The binder covers a face of the target where strands meet a helix. The strand part is mixed: aromatic rings and a few greasy side chains sit among amides, histidines and lysines, with exposed backbone between them. The helix contributes a charged patch, rich in arginine and glutamate. A good partner therefore has to satisfy polar groups and backbone as well as cover rings.

The target is a bacterial PPC domain-containing protein, and the binder is a minibinder of 87 residues. Every structure here, and every verdict on binding, is computed; nothing has been measured in a laboratory.

Target sequence: MEYKRFGQKIILRLNPGEEVTECIREVCRTEKVALGEVSGLGAACEVELGVFDTTQKKYYGKSFKGIYEIASLTGNITQQGENPYLHLHMVIGNPLDGECHGGHLNRAVISATAEIFITVIDGTAGRRMSETIGLNLIEFPQA

Starting binder sequence: GRYELMVRLASLDLSDAERLELLRQLAPELEAYIRRTGNKAAVERFRRAVKAGDADRAFQIMSQYDPYGFPQELRQADKDGDFSLFQ

In silico complex, binder last:
Amino acid sequence: MEYKRFGQKIILRLNPGEEVTECIREVCRTEKVALGEVSGLGAACEVELGVFDTTQKKYYGKSFKGIYEIASLTGNITQQGENPYLHLHMVIGNPLDGECHGGHLNRAVISATAEIFITVIDGTAGRRMSETIGLNLIEFPQA
Amino acid sequence: GRYELMVRLASLDLSDAERLELLRQLAPELEAYIRRTGNKAAVERFRRAVKAGDADRAFQIMSQYDPYGFPQELRQADKDGDFSLFQ
Repeated sequence: MEYKRFGQKIILRLNPGEEVTECIREVCRTEKVALGEVSGLGAACEVELGVFDTTQKKYYGKSFKGIYEIASLTGNITQQGENPYLHLHMVIGNPLDGECHGGHLNRAVISATAEIFITVIDGTAGRRMSETIGLNLIEFPQA
Repeated sequence: GRYELMVRLASLDLSDAERLELLRQLAPELEAYIRRTGNKAAVERFRRAVKAGDADRAFQIMSQYDPYGFPQELRQADKDGDFSLFQ
């Protein structure tokens, strides 16, 4: 992985075999990103996506192995304690067979490249577990 | 080894049976994690869920209802070679 910071923007270029969430997390730790936005695209060969069932409060995941375009990578970076907390969604597709899958991104392994922009926002926001909803929600700092 | 089994819990594409088997095999390490990041009452709830074969409940307690963050934590521990929270 290579990356460079341009003011409030950080641009990442991932290599084959690298994993998206690990790379973003590493940059966030090195650059001390406390709050930010993520956008990107690329190509992946192995992706695990999930969906949260609000009725059962149960998370379901599925792995996809093959040839995929990363049509959308979006999400945010907040803090949980002293660690970055990534909340990312991804859409992958293959126009040759009409596959299209979207969901919460758990893991994605790059097959060729991924190009990812992180927009750093001055400030902080945390995470707080909601047993009622069953997810770790954004917690705004006290004024 | 045991850490390779623990990293498999980072996958959300496990059957309930597979997840339950991992939870049972790794119970001492997972109880240590719950004790360090939660409290003693959560350890007891986790134990009861595992004994009852309730994989969903055990995973919810272990992950502190954080299905997004817990896999990231496990993969980070593996990358850093630091599983001290599970000891």

In the starting model, the binder's first loop, around Ser11 to Asp13, runs along target residues Glu48 and Tyr59 to Ser63. Its helix 4 reaches target Lys57 and Lys58, through Gln60 and Asp56. Its last helix, from Pro67 to Asp80, crosses target Tyr59, His104 and Asn106, then reaches Arg25 and Arg29 on the target helix. Each mutant below is built on the best design so far and compared with it.

## Mutant 1: Gln72 to Arg

This mutation takes binder Gln72, in the last helix, to Arg. The mutant falls far behind the starting design in the prediction, so Gln72 stays. In the starting model, the Gln72 side chain hydrogen-bonds to the backbone of target Leu86 and packs against that residue. With Arg, the model no longer places the binder with confidence, so no new contacts can be read. A likely reason is that the longer, charged Arg cannot replace the neutral Gln in its place beside Leu86.

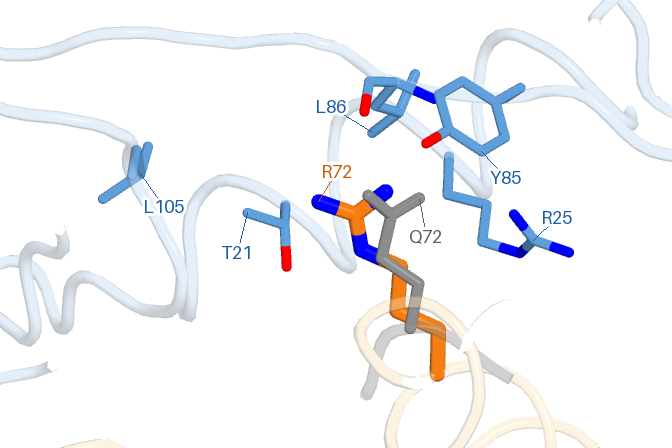
Binder Gln72 to Arg, laid onto the earlier design's pose, with the old side chain gray, the new one orange, and target Thr21, Arg25, Tyr85, Leu86 and Leu105 blue. Each close-up shows one of several predicted models, with close polar atoms joined by dashes; some don't hold up in repeat predictions, and the text doesn't count them.

## Mutant 2: Ser11 to Ala

Binder Ser11, in the first loop, becomes Ala. The modelled interface neither improves nor deteriorates appreciably, and the starting design is kept. Ser11 hydrogen-bonds to target Glu48; Ala11 cannot, and makes only slight contact with target Tyr60 and Gly61. Neighbouring Asp13 also loses its packing on Gly61 and Lys62 and its hydrogen bond to the backbone of Ser63. Elsewhere, binder Lys79 gains a salt bridge with target Glu22, which may offset some of the loss.

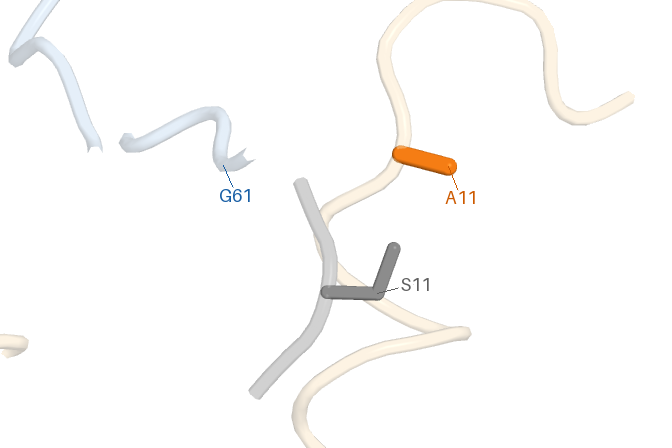
Binder Ser11 to Ala, with the old binder laid onto the new pose, beside target Gly61.

## Mutant 3: Arg75 to Leu

Here binder Arg75, in the last helix, changes to Leu. The prediction shows a large loss, and Arg75 remains. Its side chain hydrogen-bonds to target Asn106, at both the side chain and the backbone, and packs against it. The Leu version has no pose the model can support, so its contacts are unknown. The probable problem is polarity: Leu has no side-chain group that can hydrogen-bond to Asn106.

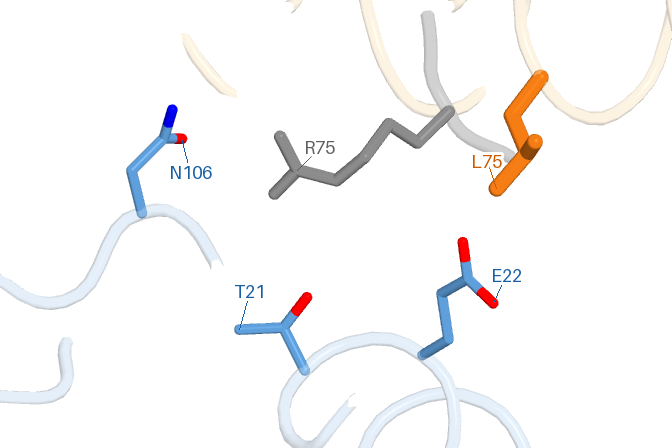
Binder Arg75 to Leu, laid onto the earlier design's pose, near target Thr21, Glu22 and Asn106.

## Mutant 4: Pro67 to Trp

Binder Pro67, at the start of the last helix, is replaced by Trp. The modelled interface deteriorates badly, and the starting design stands. Pro67 is a compact residue packed against target Tyr59 and Leu135. A Trp might seem a natural partner for an aromatic ring, yet the model loses its confident placement of the binder. Size is the likeliest explanation, since Trp is far bulkier than Pro.

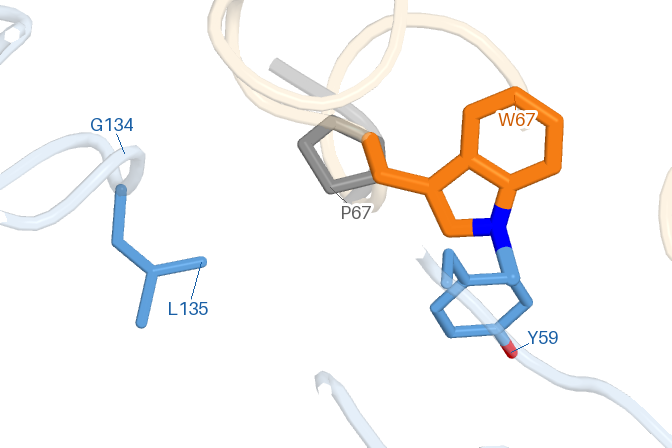
Binder Pro67 to Trp, near target Tyr59, Gly134 and Leu135.

## Mutant 5: Tyr68 to Gln

Next to Pro67, binder Tyr68 becomes Gln. This one comes out ahead, and Gln68 is carried forward in a new best design. Tyr68 packs on target Tyr59, His87, His104 and Leu135. Gln68 gives up His87 and Leu135, keeps its packing on Tyr59 and His104, and adds a hydrogen bond to Tyr59. The gain may come from a polar side chain suiting these partly polar neighbours, although the contacts lost mean that the list explains it only in part.

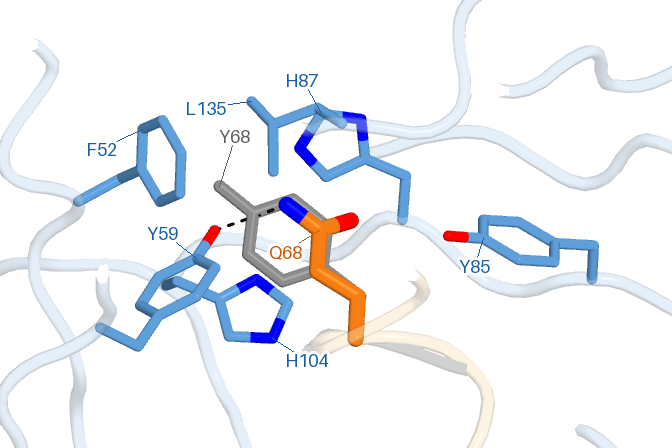
Binder Tyr68 to Gln, near target Phe52, Tyr59, Tyr85, His87, His104 and Leu135.

## Mutant 6: Leu12 to Pro

In the first loop, binder Leu12 changes to Pro. The prediction is level with the best design so far, which is retained. The binder shifts on the target. Leu12's backbone hydrogen bonds to target Glu48 and Gly61 disappear, as does its packing on Tyr59 and Asn106; Pro12 packs on Tyr60 and Lys62 instead. Around it, Ser11 and the backbone of Asp13 let go of Glu48, while binder Tyr3 takes up that residue by hydrogen bond and packing. The backbone of Ala10 exchanges Asn106 for Gly61. Losses and gains appear to balance.

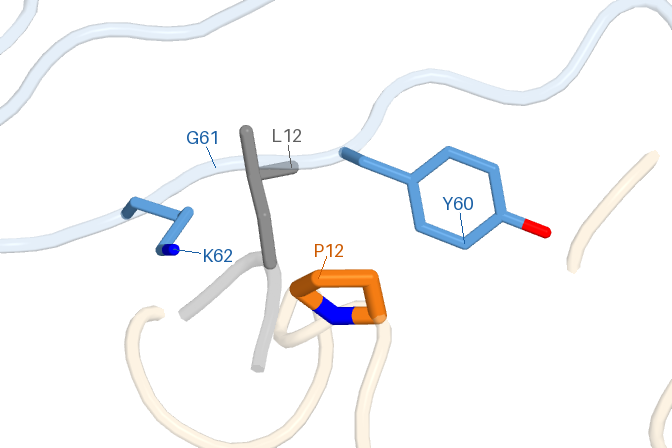
Binder Leu12 to Pro, with the old binder laid onto the new pose, beside target Tyr60, Gly61 and Lys62.

## Mutant 7: Asp56 to Glu, Gln60 to Ala, Tyr65 to His

Three mutations arrive together, two in helix 4 and one in the loop after it. The mutant shows a predicted loss, and none of the three is kept. Asp56 had a salt bridge with target Lys58, Gln60 a hydrogen bond to the backbone of Lys57, and Tyr65 packing on Met129. Glu56 and Ala60 hold no lasting contact, and His65 only grazes Met129. New contacts appear elsewhere, including salt bridges from binder Arg45 to target Glu131 and from binder Glu73 to target Arg25, but they do not seem to compensate. Which mutation costs most cannot be told from this mutant.

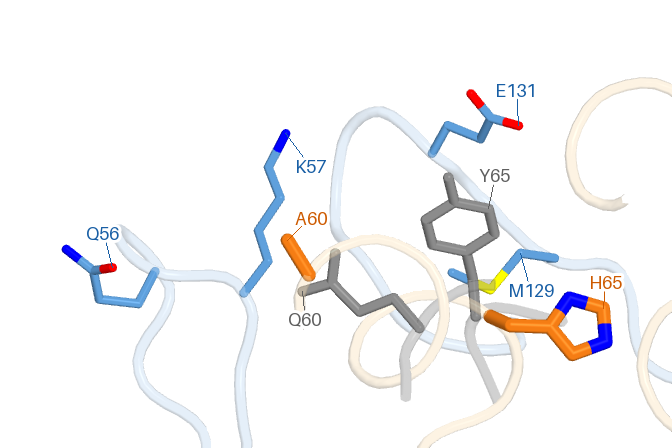
Binder Tyr65 to His and Gln60 to Ala, near target Gln56, Lys57, Met129 and Glu131.

## Mutant 8: Asp13 to Ile

Binder Asp13, in the first loop, is changed to Ile. The result is a large predicted loss, so Asp13 stays. Its side chain hydrogen-bonds to target Ser63, at both side chain and backbone, while its own backbone bonds to Glu48 and it packs on Gly61 and Lys62. The Ile mutant settles into no dependable pose. Ile is greasy and cannot make the side-chain hydrogen bonds to Ser63, which is a plausible cause.

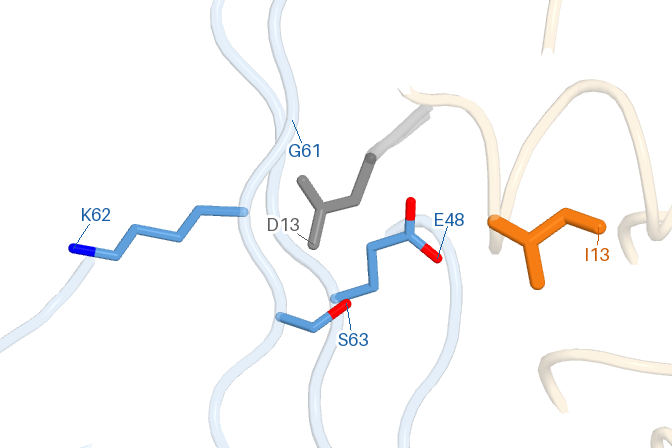
Binder Asp13 to Ile, laid onto the earlier design's pose, near target Glu48, Gly61, Lys62 and Ser63.

## Mutant 9: Asp56 to Leu, Gln72 to Asp, Gln76 to Tyr

This mutant alters helix 4 once and the last helix twice. It drops far behind the best design so far, which is unchanged. The original residues offer a salt bridge from Asp56 to target Lys58, a hydrogen bond from Gln72 to the backbone of Leu86, and hydrogen bonds from Gln76 to Arg25 and Arg29. With all three replaced, the predicted pose is too uncertain to read. Leu56 certainly cannot form a salt bridge, but the blame cannot be divided among the three.

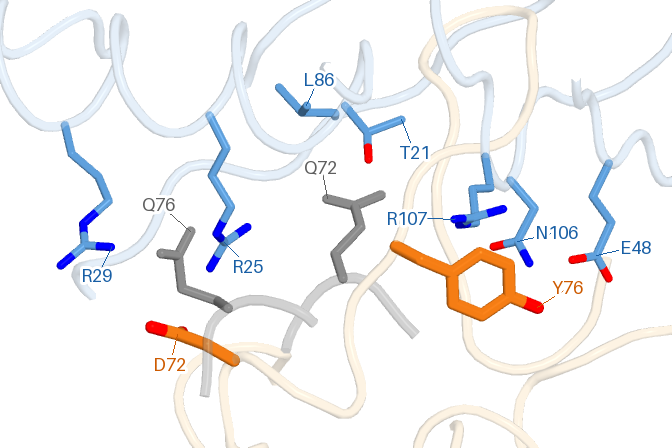
Binder Gln72 to Asp and Gln76 to Tyr, laid onto the earlier design's pose, near target Thr21, Arg25, Arg29, Glu48, Leu86, Asn106 and Arg107.

## Mutant 10: Ala10 to Ser, Pro71 to Val

One mutation falls at the end of helix 1 and the other in the last helix. The modelled interface improves, and both Ser10 and Val71 go forward. The pose shifts again. Residue 10 trades a backbone hydrogen bond to target Asn106 for one to the backbone of Gly61, and Ser10 packs on Tyr60. Val71 packs on Asn106, which Pro71 hardly met. Tyr3 now reaches target Glu48 and Arg107, while Ser11 and Leu12 lose their bonds to Glu48. The better coverage may explain the gain, but the two mutations are not separated.

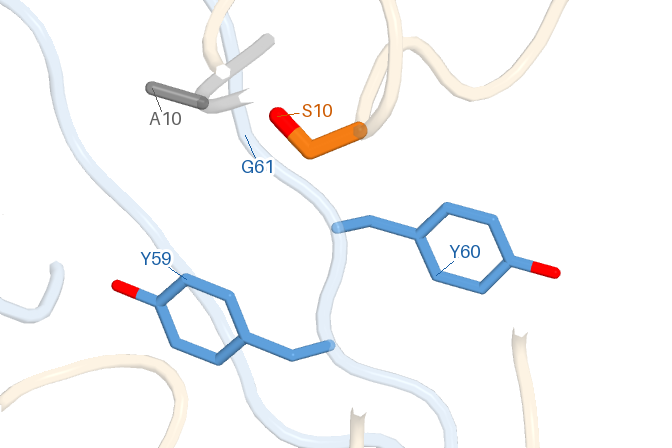
Binder Ala10 to Ser, with the old binder laid onto the new pose, near target Tyr59, Tyr60 and Gly61.

## Mutant 11: Asn39 to Glu, Ser63 to Ala

Binder Asn39, in a loop, becomes Glu, and Ser63, in helix 4, becomes Ala. Together they bring a large predicted loss, and both are dropped. Asn39 hydrogen-bonds to target Glu131; Ser63 bonds to the backbone of Tyr59 and packs on Lys58 and Tyr59. The mutant yields no trustworthy pose. Glu39 would bring a second negative charge towards Glu131, and Ala63 has no side-chain hydrogen bond to offer, so either could contribute.

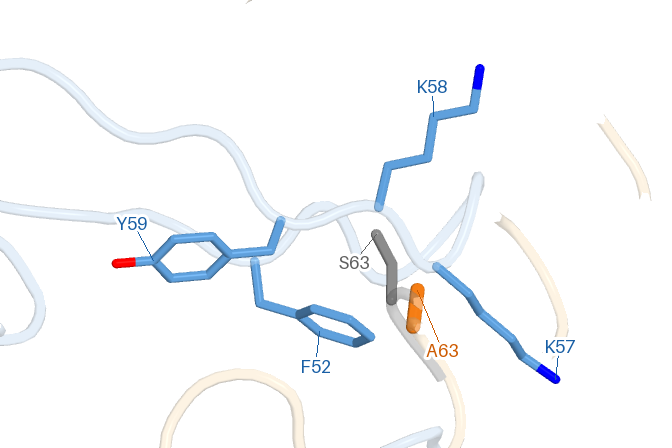
Binder Ser63 to Ala, near target Phe52, Lys57, Lys58 and Tyr59.

## Mutant 12: Thr37 to Ile

Binder Thr37, in helix 2, changes to Ile. The mutant comes out ahead in the prediction, and Ile37 joins the best design. Thr37 has only marginal contact with target Gln80 and Met129, whereas Ile37 packs properly on Met129. A larger greasy side chain beside a greasy Met is a reasonable explanation. Nearby, binder Tyr33 gains a hydrogen bond to Gln80, while Gln60 loses its packing on Lys58.

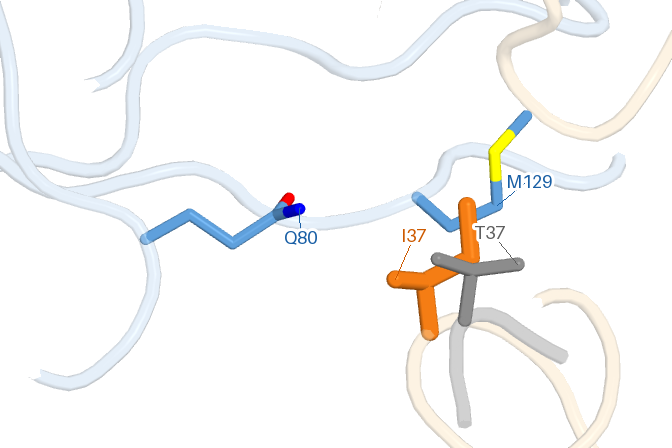
Binder Thr37 to Ile, near target Gln80 and Met129.

## Mutant 13: Val7 to Asn, Leu12 to Pro, Arg75 to Gln

Three mutations come together, in helix 1, the first loop and the last helix. They give a predicted gain and are all carried forward. Val7 scarcely meets the target, but Asn7 packs on target Glu48 and hydrogen-bonds to Ser63. Pro12 keeps Leu12's packing on Tyr60 and adds Lys62. Arg75 had salt bridges with Glu19 and Glu22 but also sat near the like charge of Arg107; Gln75 gives up those bridges, bonds to Arg25, and keeps the hydrogen bond to the backbone of Asn106. Relief from that repulsion may help, though no single mutation can claim the gain.

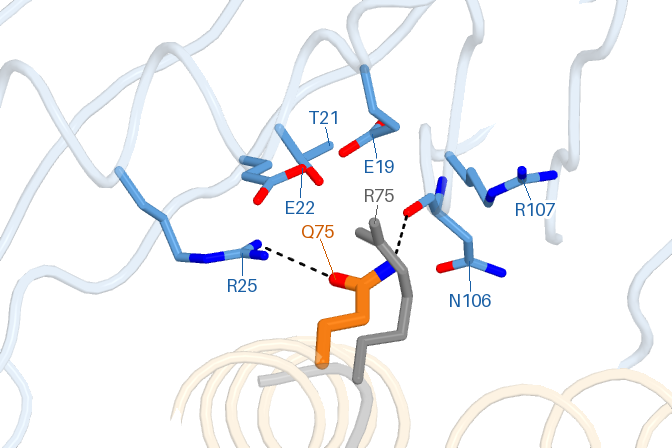
Binder Arg75 to Gln, near target Glu19, Thr21, Glu22, Arg25, Asn106 and Arg107.

## Mutant 14: Pro67 to Met

Binder Pro67 is changed again, this time to Met. The modelled interface deteriorates, and Pro67 is retained. Met67 still packs on target Tyr59, just as Pro67 does, so the local contacts do not account for the loss. Farther away, the hydrogen bond between binder Tyr33 and target Gln80 disappears. As with Trp, the incoming side chain is larger than Pro, which may matter here.

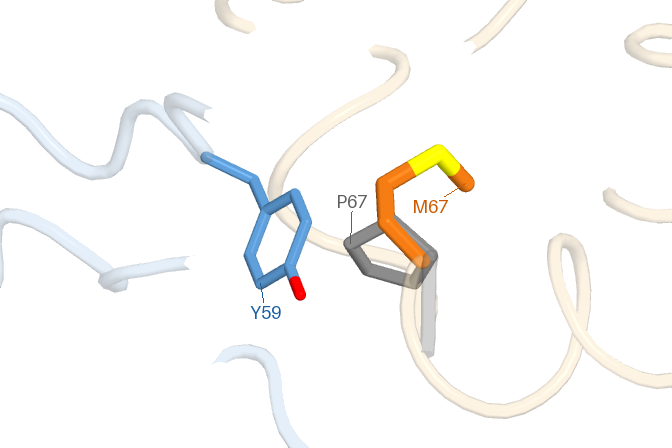
Binder Pro67 to Met, near target Tyr59.

## Mutant 15: Ser63 to Trp

Binder Ser63, in helix 4, is replaced by Trp. The prediction records a large loss, and Ser63 remains. This small residue packs on target Lys58 and Tyr59 and hydrogen-bonds to the backbone of Tyr59. With Trp there, the model finds no placement it can stand behind. The much larger side chain probably does not fit where Ser lies close to the target.

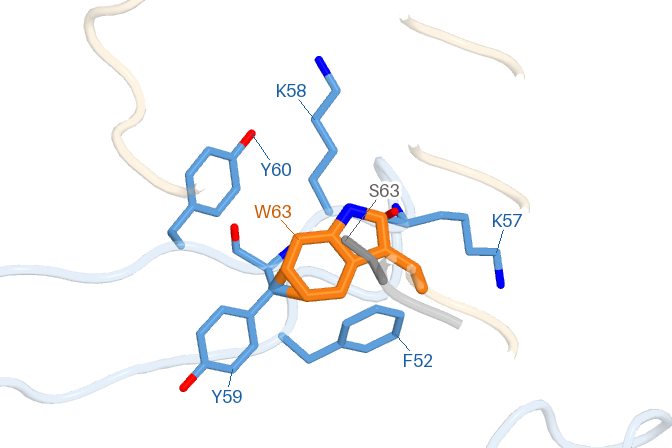
Binder Ser63 to Trp, near target Phe52, Lys57, Lys58, Tyr59 and Tyr60.

## Mutant 16: Gln76 to Arg

Binder Gln76, near the end of the last helix, becomes Arg. The outcome is a draw with the best design so far, so Gln76 is kept. Gln76 hydrogen-bonds to target Arg25 and packs on Arg29. Arg76 lies near the like charge of Arg25, but packs on Asn83 and hydrogen-bonds to the backbone of Pro84. These new contacts seem to make up for the unfavourable charge.

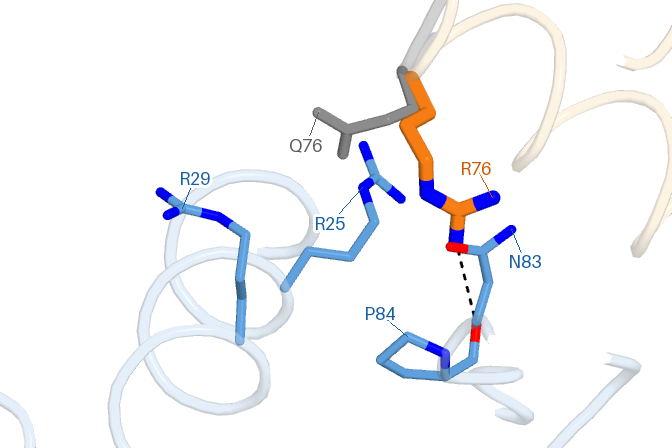
Binder Gln76 to Arg, near target Arg25, Arg29, Asn83 and Pro84.

## The overall best design

The best design is the one reached at mutant 13, with Asn7, Ser10, Pro12, Ile37, Gln68, Val71 and Gln75. It shows a large predicted gain over the starting design, and its modelled interface is confident.

Final binder sequence: GRYELMNRLSSPDLSDAERLELLRQLAPELEAYIRRIGNKAAVERFRRAVKAGDADRAFQIMSQYDPQGFVQELQQADKDGDFSLFQ

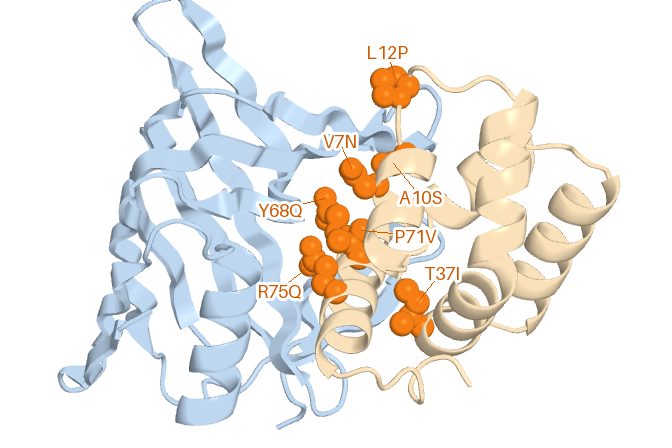
The whole final complex, with the target pale blue, the binder pale orange, and the side chains that differ from the start shown as orange spheres.

## What this target wants from a binder

The predictions favor a last helix that is mostly polar where it meets the target. Position 72 wants Gln, bonded to the backbone of target Leu86; Arg fails there, and Asp fails in company with other mutations. Position 75 needs a side chain that can hydrogen-bond near target Asn106: Leu fails, while Gln works as part of a successful trio. Gln is favored over Tyr at 68, and position 76 accepts Gln or Arg.

Small residues are favored at two crowded places. Pro67 against target Tyr59 outdoes both Met and Trp, and Ser63 is far better than Trp; its replacement by Ala also fails, though alongside Asn39 to Glu. Greasy side chains pay where the target offers a matching surface, as Ile37 does on Met129.

In the first loop, Ser11 can lose its hydroxyl at little predicted cost, and Pro12 is tolerated alone and present in a winning trio. Asp13 should not become Ile, at least in the pose where that was tried, although Asp13 has no listed contact in the final model. In helix 4, Asp56 pairs with target Lys58 and Gln60 bonds to nearby backbone; replacing them, always along with other residues, goes badly. The things to avoid are bulk at 63 and 67, and greasy side chains where the target's polar groups and backbone need a hydrogen-bonding partner.